Target, a lactoylglutathione lyase family protein: MAKNQVVHYEIPAEQPETLSKFYSDLFGWTFQKIPVPGLEFWLCNAAEANSPGINAAVIQRQNPQQPSMNYVGVESIDAIIEKATATGATVALPKMPVPGGRAIAVVIDPQGNLFGLMEEPTQ

Starting minibinder, 67 residues: MTKEELLEEAIKVFEEFKEEAKKAKTPEEFLGPDPSDPDPEKKKPPLGKPQTLLLKLMFILINYGNQ

Predicted complex (target, then binder):
Amino acid sequence: MAKNQVVHYEIPAEQPETLSKFYSDLFGWTFQKIPVPGLEFWLCNAAEANSPGINAAVIQRQNPQQPSMNYVGVESIDAIIEKATATGATVALPKMPVPGGRAIAVVIDPQGNLFGLMEEPTQ
Amino acid sequence: MTKEELLEEAIKVFEEFKEEAKKAKTPEEFLGPDPSDPDPEKKKPPLGKPQTLLLKLMFILINYGNQ
């Protein structure tokens, strides 16, 4: 069951392979390069399978002003958006299903910070 | 979806992203309105299409890596 915790974050990089090695050498993280032609995307698998670590991605920056966002895992994006907009947040990306499962949304908090929502698959 | 299907979808979305990114001439067209701008009209539009596709791509790749 989703616990309303940050479950994913992004590490933007000018040189993603180099930065991934920095974190691997420093913390022992393991990275999996995803083989999309022309794209540098390195996914950090958290520690051992039963560790409560947070997954990260080292991604090549595609725009100099591209935001880095944290993603909160929630049971229902619709429920969270209803509460958030009632208290001053704005929806920047409505709930969007993702191929392979889950859905995401992006919200602007009342002070202008972007954050993401990630809906856990039901059963 | 299989890993192969996810990778095919990711490649398709990345190609679409690259086409949309070429059309975006300003940061606002790429990313969407500045979220820190206090103007209520600036907060209404969704993220820019290139940024939306990039987020979609990222989560397809996360799903790929979790298989």

Binder helix 3 lies across target strands bearing H8, F41, Y71 and I104. Helix 1 meets the target loops around P37 and P99, helix 2 sits by target Q62, and a long binder loop reaches target A92 and I108. All complexes are modeled, so structures and binding outcomes alike are predictions, not measurements. Mutations are in the binder, and each mutant is built on and compared with the best design so far, called the reference.

## Mutant 1

Changing Q to F at position 51 and F to V at position 59 is computed to be favorable. In helix 3, F51 rests on target P67, which glutamine only grazed. The smaller V59 keeps target V98 and I104, trading Y71 and M118 for R102, while binder M58 picks up target M118. Either mutation could be responsible, and both enter the reference.

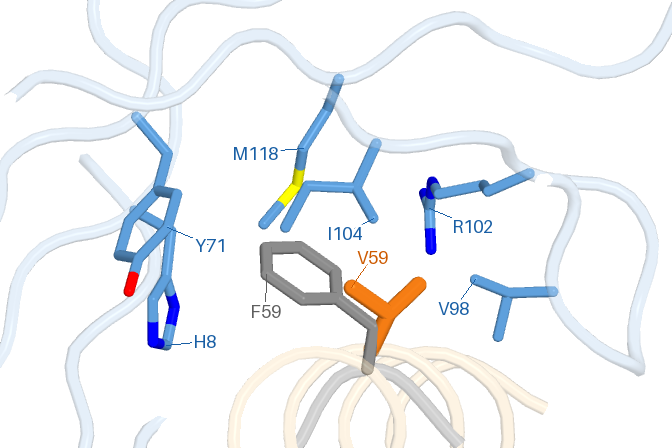
F to V at position 59 (old side chain gray, new orange), with target V98, R102 and I104 in blue. These views use one predicted model apiece and draw its polar contacts as dashes; the text counts only contacts that most of the models share.

## Mutant 2

P to L at position 40 with N to E at position 63 is expected to reduce affinity. Loop residue L40 reaches target T90 and I108. In helix 3, E63 forms a salt bridge to target R102 but gives up a hydrogen bond to the target P99 backbone, and binder N66 loses its bond to target N45. The losses may outweigh the gains here, and the reference stands.

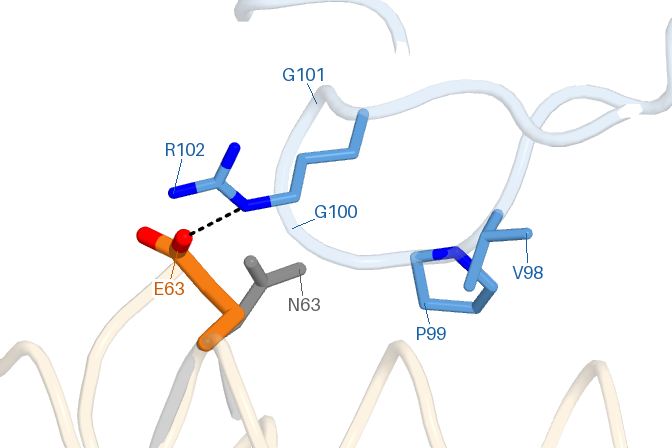
N to E at position 63, beside target P99, G100 and R102.

## Mutant 3

Together, P to E at position 35, V to E at 59, L to M at 61 and G to S at 65 are strongly disfavored by the calculation. The binder cannot be placed reliably, so its new contacts are unknown. Binder P35 lay against target I108 and L114, and V59 against target V98 and I104, nonpolar surfaces that plausibly tolerate charge poorly.

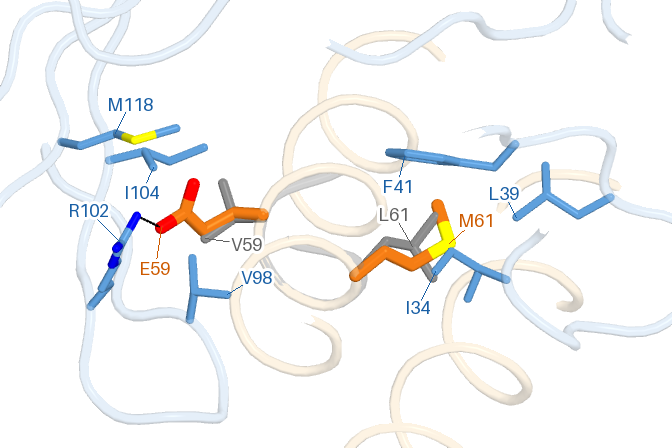
V to E at position 59 and L to M at 61, with target F41, V98 and I104.

## Mutant 4

Mutating L to E at position 31, K to T at 43, T to S at 52 and L to F at 55 is computed to be highly unfavorable. Position 31 loosens from target Q65 and Q66, and position 52 from target M96. F55 exchanges target Y71 for M69 and V106, perhaps displacing its neighbors, since binder L47 leaves target V106.

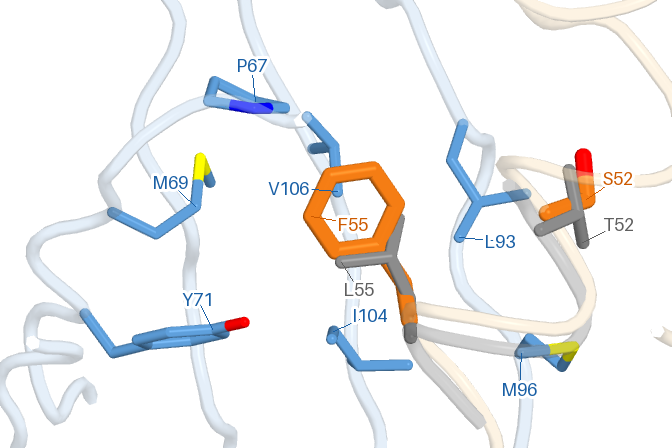
L to F at position 55 and T to S at 52, near target M69, M96 and V106.

## Mutant 5

P to L at position 40, P to I at 46, L to I at 55 and N to W at 66 are together expected to enhance affinity. At the end of helix 3, W66 replaces a hydrogen bond to target N45 with broad contact across target V7, N55, R102 and M118. Binder L40, I46 and I55 settle on target I108, A92 and V106, respectively. Added nonpolar burial probably helps, and all four mutations are carried forward.

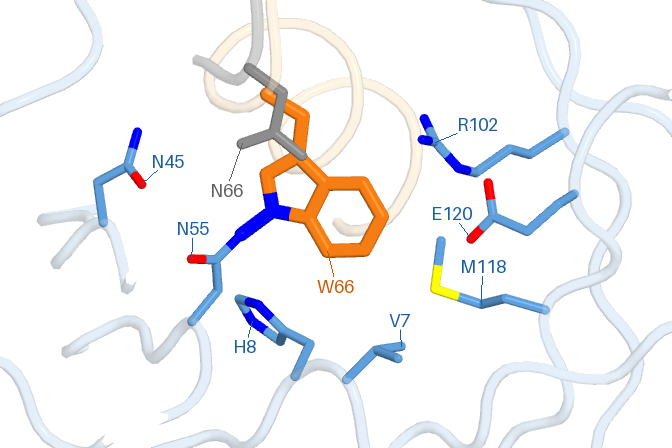
N to W at position 66, with target V7, N55, R102 and M118.

## Mutant 6

The combination of L to V at position 7, L to M at 40, V to E at 59 and N to H at 63 is disfavored by the calculation. E59 pairs with target R102, and H63 hydrogen-bonds to target R102 and E120. These gains may not repay placing a carboxylate against target V98 and I104, or the shorter V7 losing target V36.

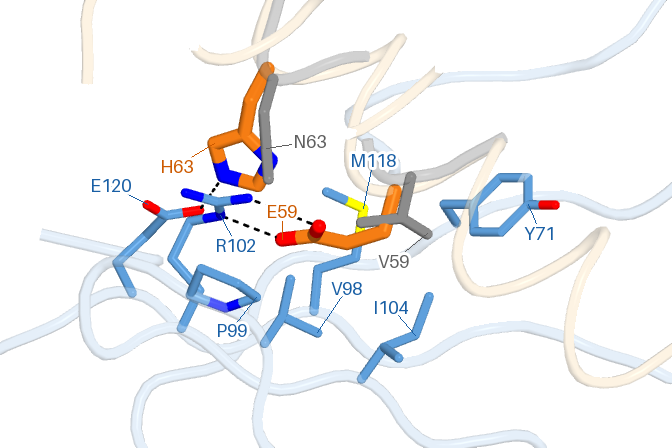
N to H at position 63 and V to E at 59, near target R102 and E120.

## Mutant 7

Changing L to Y at position 6, L to M at 40, E to D at 41 and Y to F at 64 is expected to reduce affinity. Position 6 shifts from target P99 to G100, and F64 keeps target I34 but loses target P35. Binder I60 and N63 also lose contacts along target V98 to G100, suggesting a poorer fit there.

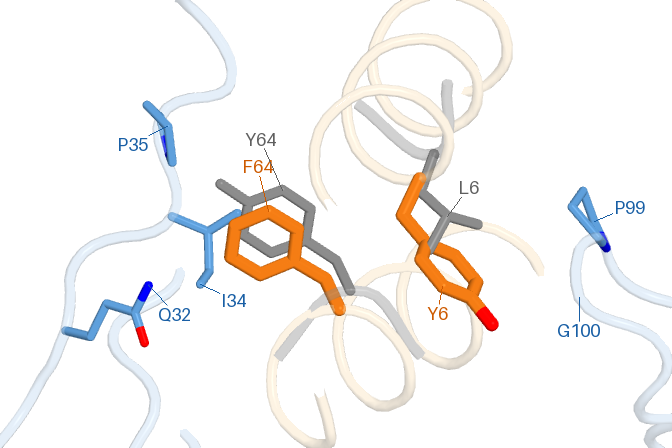
Y to F at position 64 and L to Y at 6, with target I34, P35 and G100.

## Mutant 8

E to Q at position 41, L to R at 54, L to M at 57 and I to V at 62 are jointly computed to be unfavorable. Q41 gains a hydrogen bond to target T90, and R54 leaves target Q62 for a salt bridge with target E10. M57 and V62 keep their predecessors' partners. The cost may lie in lost packing, including that of binder I11 on target P37.

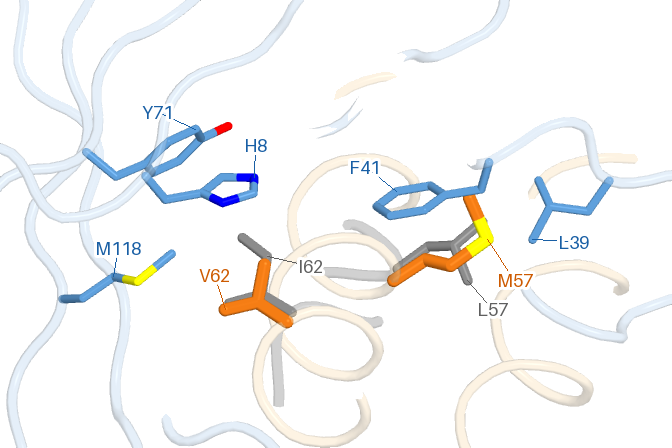
I to V at position 62 and L to M at 57, beside target H8, L39 and M118.

## Mutant 9

The calculation disfavors F to A at position 14 combined with F to Y at 30 and W to Q at 66. Alanine only skims the target V36 to L39 loop that F14 covered. Q66 hydrogen-bonds to target R102 but lacks the broad packing of tryptophan, while position 30 keeps its partners. Removing large aromatic surfaces is the likely cost.

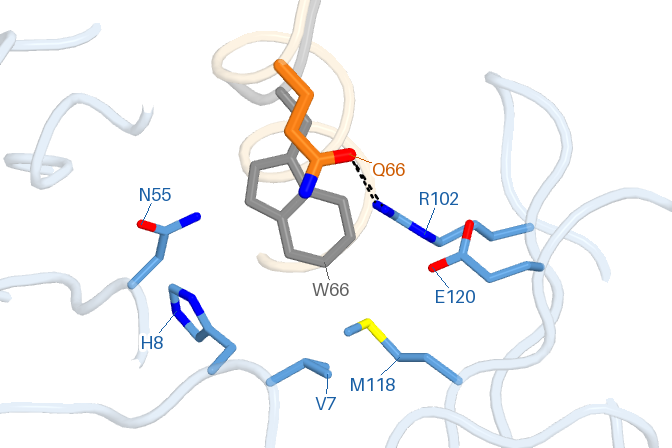
W to Q at position 66, with target V7, N55, R102 and M118.

## Mutant 10

Mutating F to A at position 51, L to D at 54 and K to R at 56 is expected to reduce affinity sharply. A51 no longer reaches target P67 or L114, and D54 swaps packing on target Q62 for a hydrogen bond to Q66. Helix 2 also loses contacts. A new bond from R56 to the target P97 backbone apparently cannot compensate.

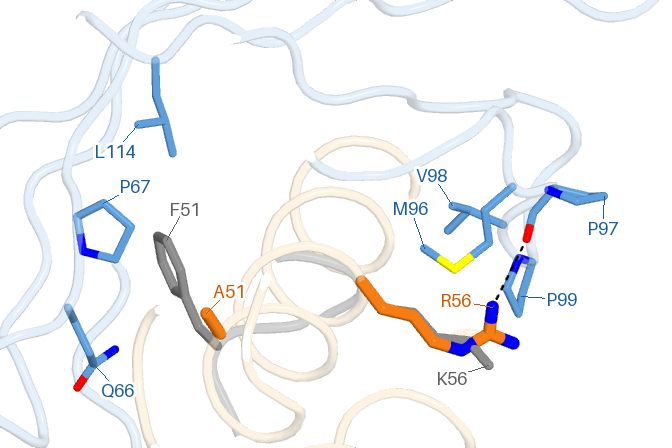
K to R at position 56 and F to A at 51, near target P67, P97 and L114.

## Mutant 11

L to F at position 47 with I to V at position 62 is computed to be unfavorable. In the loop, F47 spreads beyond target A92 onto L93, V106 and L114, while binder F51 loses target L114 and binder T52 loses target L93. The ring may simply take surface from its neighbors. Position 62 still meets target H8 and M118.

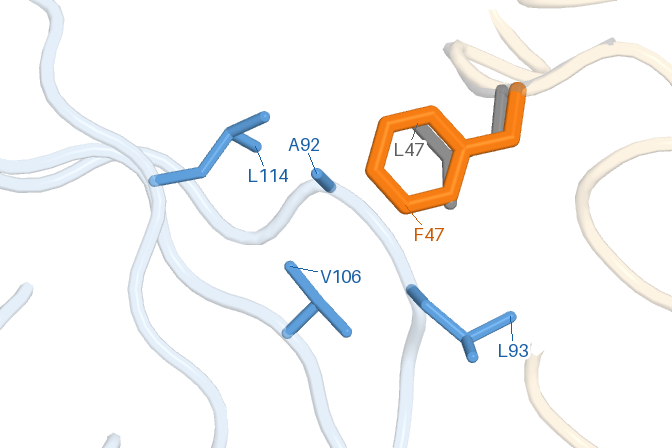
L to F at position 47, with target A92, L93, V106 and L114.

## Mutant 12

The set of L to G at position 7, F to W at 30, L to K at 54 and N to I at 63 is heavily disfavored by the calculation. Glycine abandons target P35 and V36 and may destabilize helix 1. I63 cannot make asparagine's hydrogen bonds to target P99 and R102. K54 pairs with target E10 but, like arginine earlier, leaves target Q62.

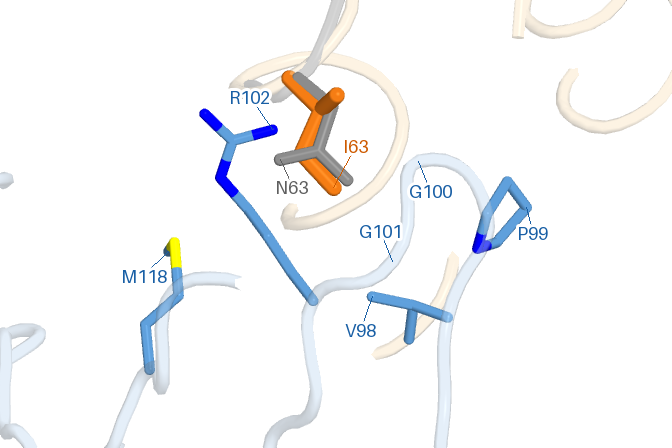
N to I at position 63, beside target P99, G100 and R102.

## Mutant 13

L to H at position 6, L to F at 7, I to M at 46 and N to H at 63 are collectively expected to reduce affinity. Position 7 keeps its partners, and position 46 moves from target A92 to P94. H6 only brushes target P99, and H63 retains a hydrogen bond to target R102 but not P99. The contacts single out no cause.

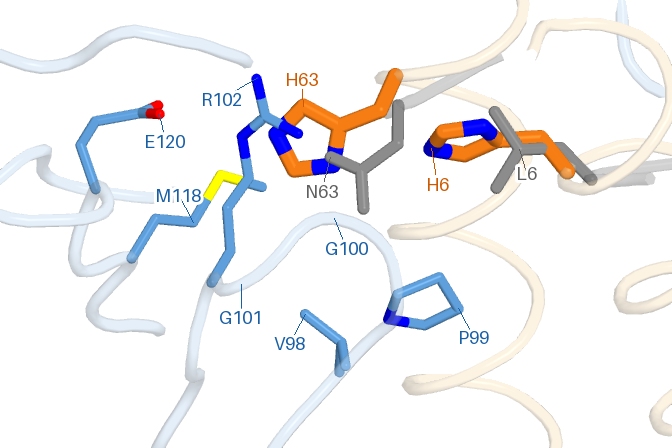
N to H at position 63 and L to H at 6, near target P99 and R102.

## Mutant 14

Changing E to P at position 41, I to V at 62 and N to E at 63 is favored by the calculation, and this mutant becomes the reference. E63 again trades the target P99 bond for a salt bridge to R102, and V62 keeps target H8. P41 makes no lasting contact but may shape the loop, where binder K44 now meets target V91 and P94. V62 and E63 both appeared in disfavored mutants, so any benefit from them may depend on context.

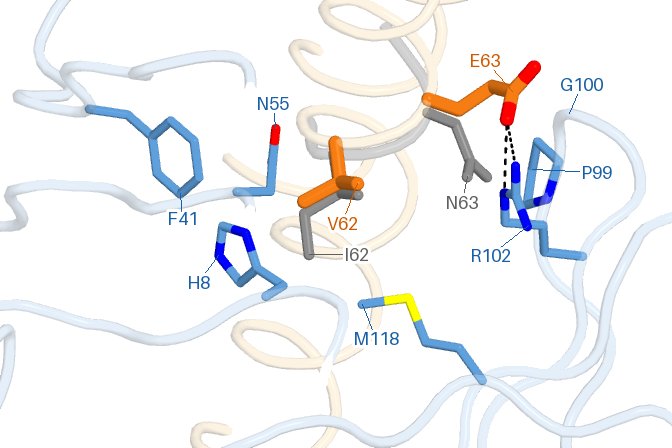
N to E at position 63 and I to V at 62, with target H8 and R102.

## Mutant 15

F to Y at position 30, P to Q at 45 and I to P at 46 are together computed to be unfavorable. Y30 loses target Q62, and Q45 loses target L93. The backbone hydrogen bond from position 46 to target A92 also disappears, possibly because proline lacks an amide hydrogen and restricts the chain.

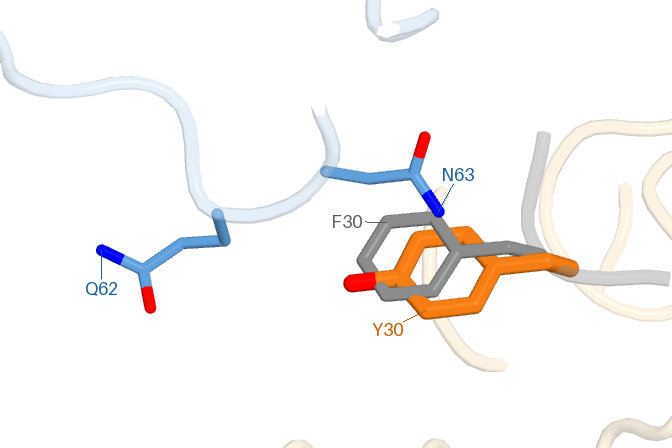
F to Y at position 30, beside target Q62 and N63.

## Mutant 16

Mutating L to H at position 40, I to L at 46 and L to H at 47 is expected to reduce affinity greatly. Position 46 loses both packing and backbone pairing with target A92. The more polar H47 leaves target A92, L93 and V106 for P94, suggesting that the loop has lost its hydrophobic anchor. The reference is retained.

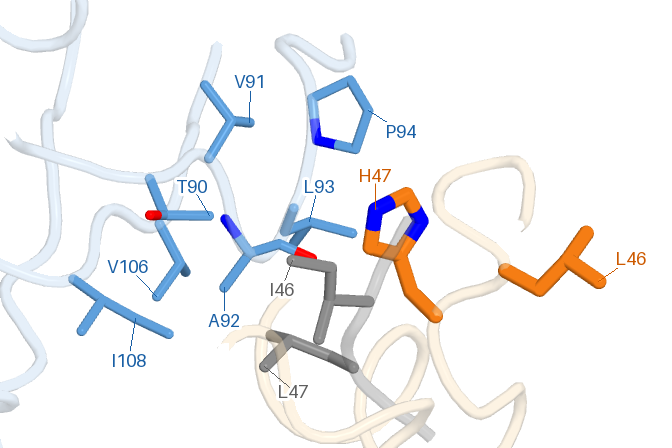
L to H at position 47 and I to L at 46, near target A92, L93 and P94.

## What the predictions favor

The best design overall is mutant 14: MTKEELLEEAIKVFEEFKEEAKKAKTPEEFLGPDPSDPDLPKKKPILGKPFTLLIKLMVILVEYGWQ

It carries L40, P41, I46, F51, I55, V59, V62, E63 and W66, and is computed to be far more favorable than the start.

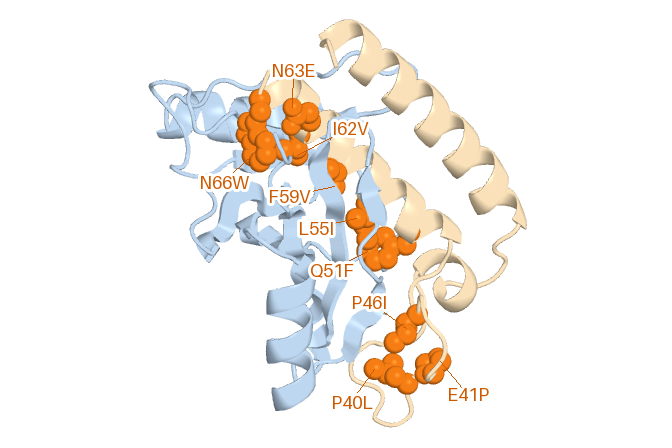
The final complex, with the target pale blue, the binder pale orange and side chains changed from the start as orange spheres.

Because mutations came in groups, individual preferences are inferences. The predictions favor a largely nonpolar helix 3, with aromatic F51 on target P67 and W66 on target V7 and M118. Between them, compact I55 and V59 cover target V98, I104 and V106, L54 meets target Q62, and a polar or acidic residue at 63 engages target R102. Outside this helix, they favor aliphatic I46 and L47 around target A92, hydrophobic L7 and F14 along target P35 to L39, and F30 on target Q62.

They argue against shrinking these anchors, adding aromatic bulk at 47 or 55, and placing charge at 31, 35, 54 or 59. On this target, new hydrogen bonds and salt bridges are seldom predicted to make up for lost nonpolar packing.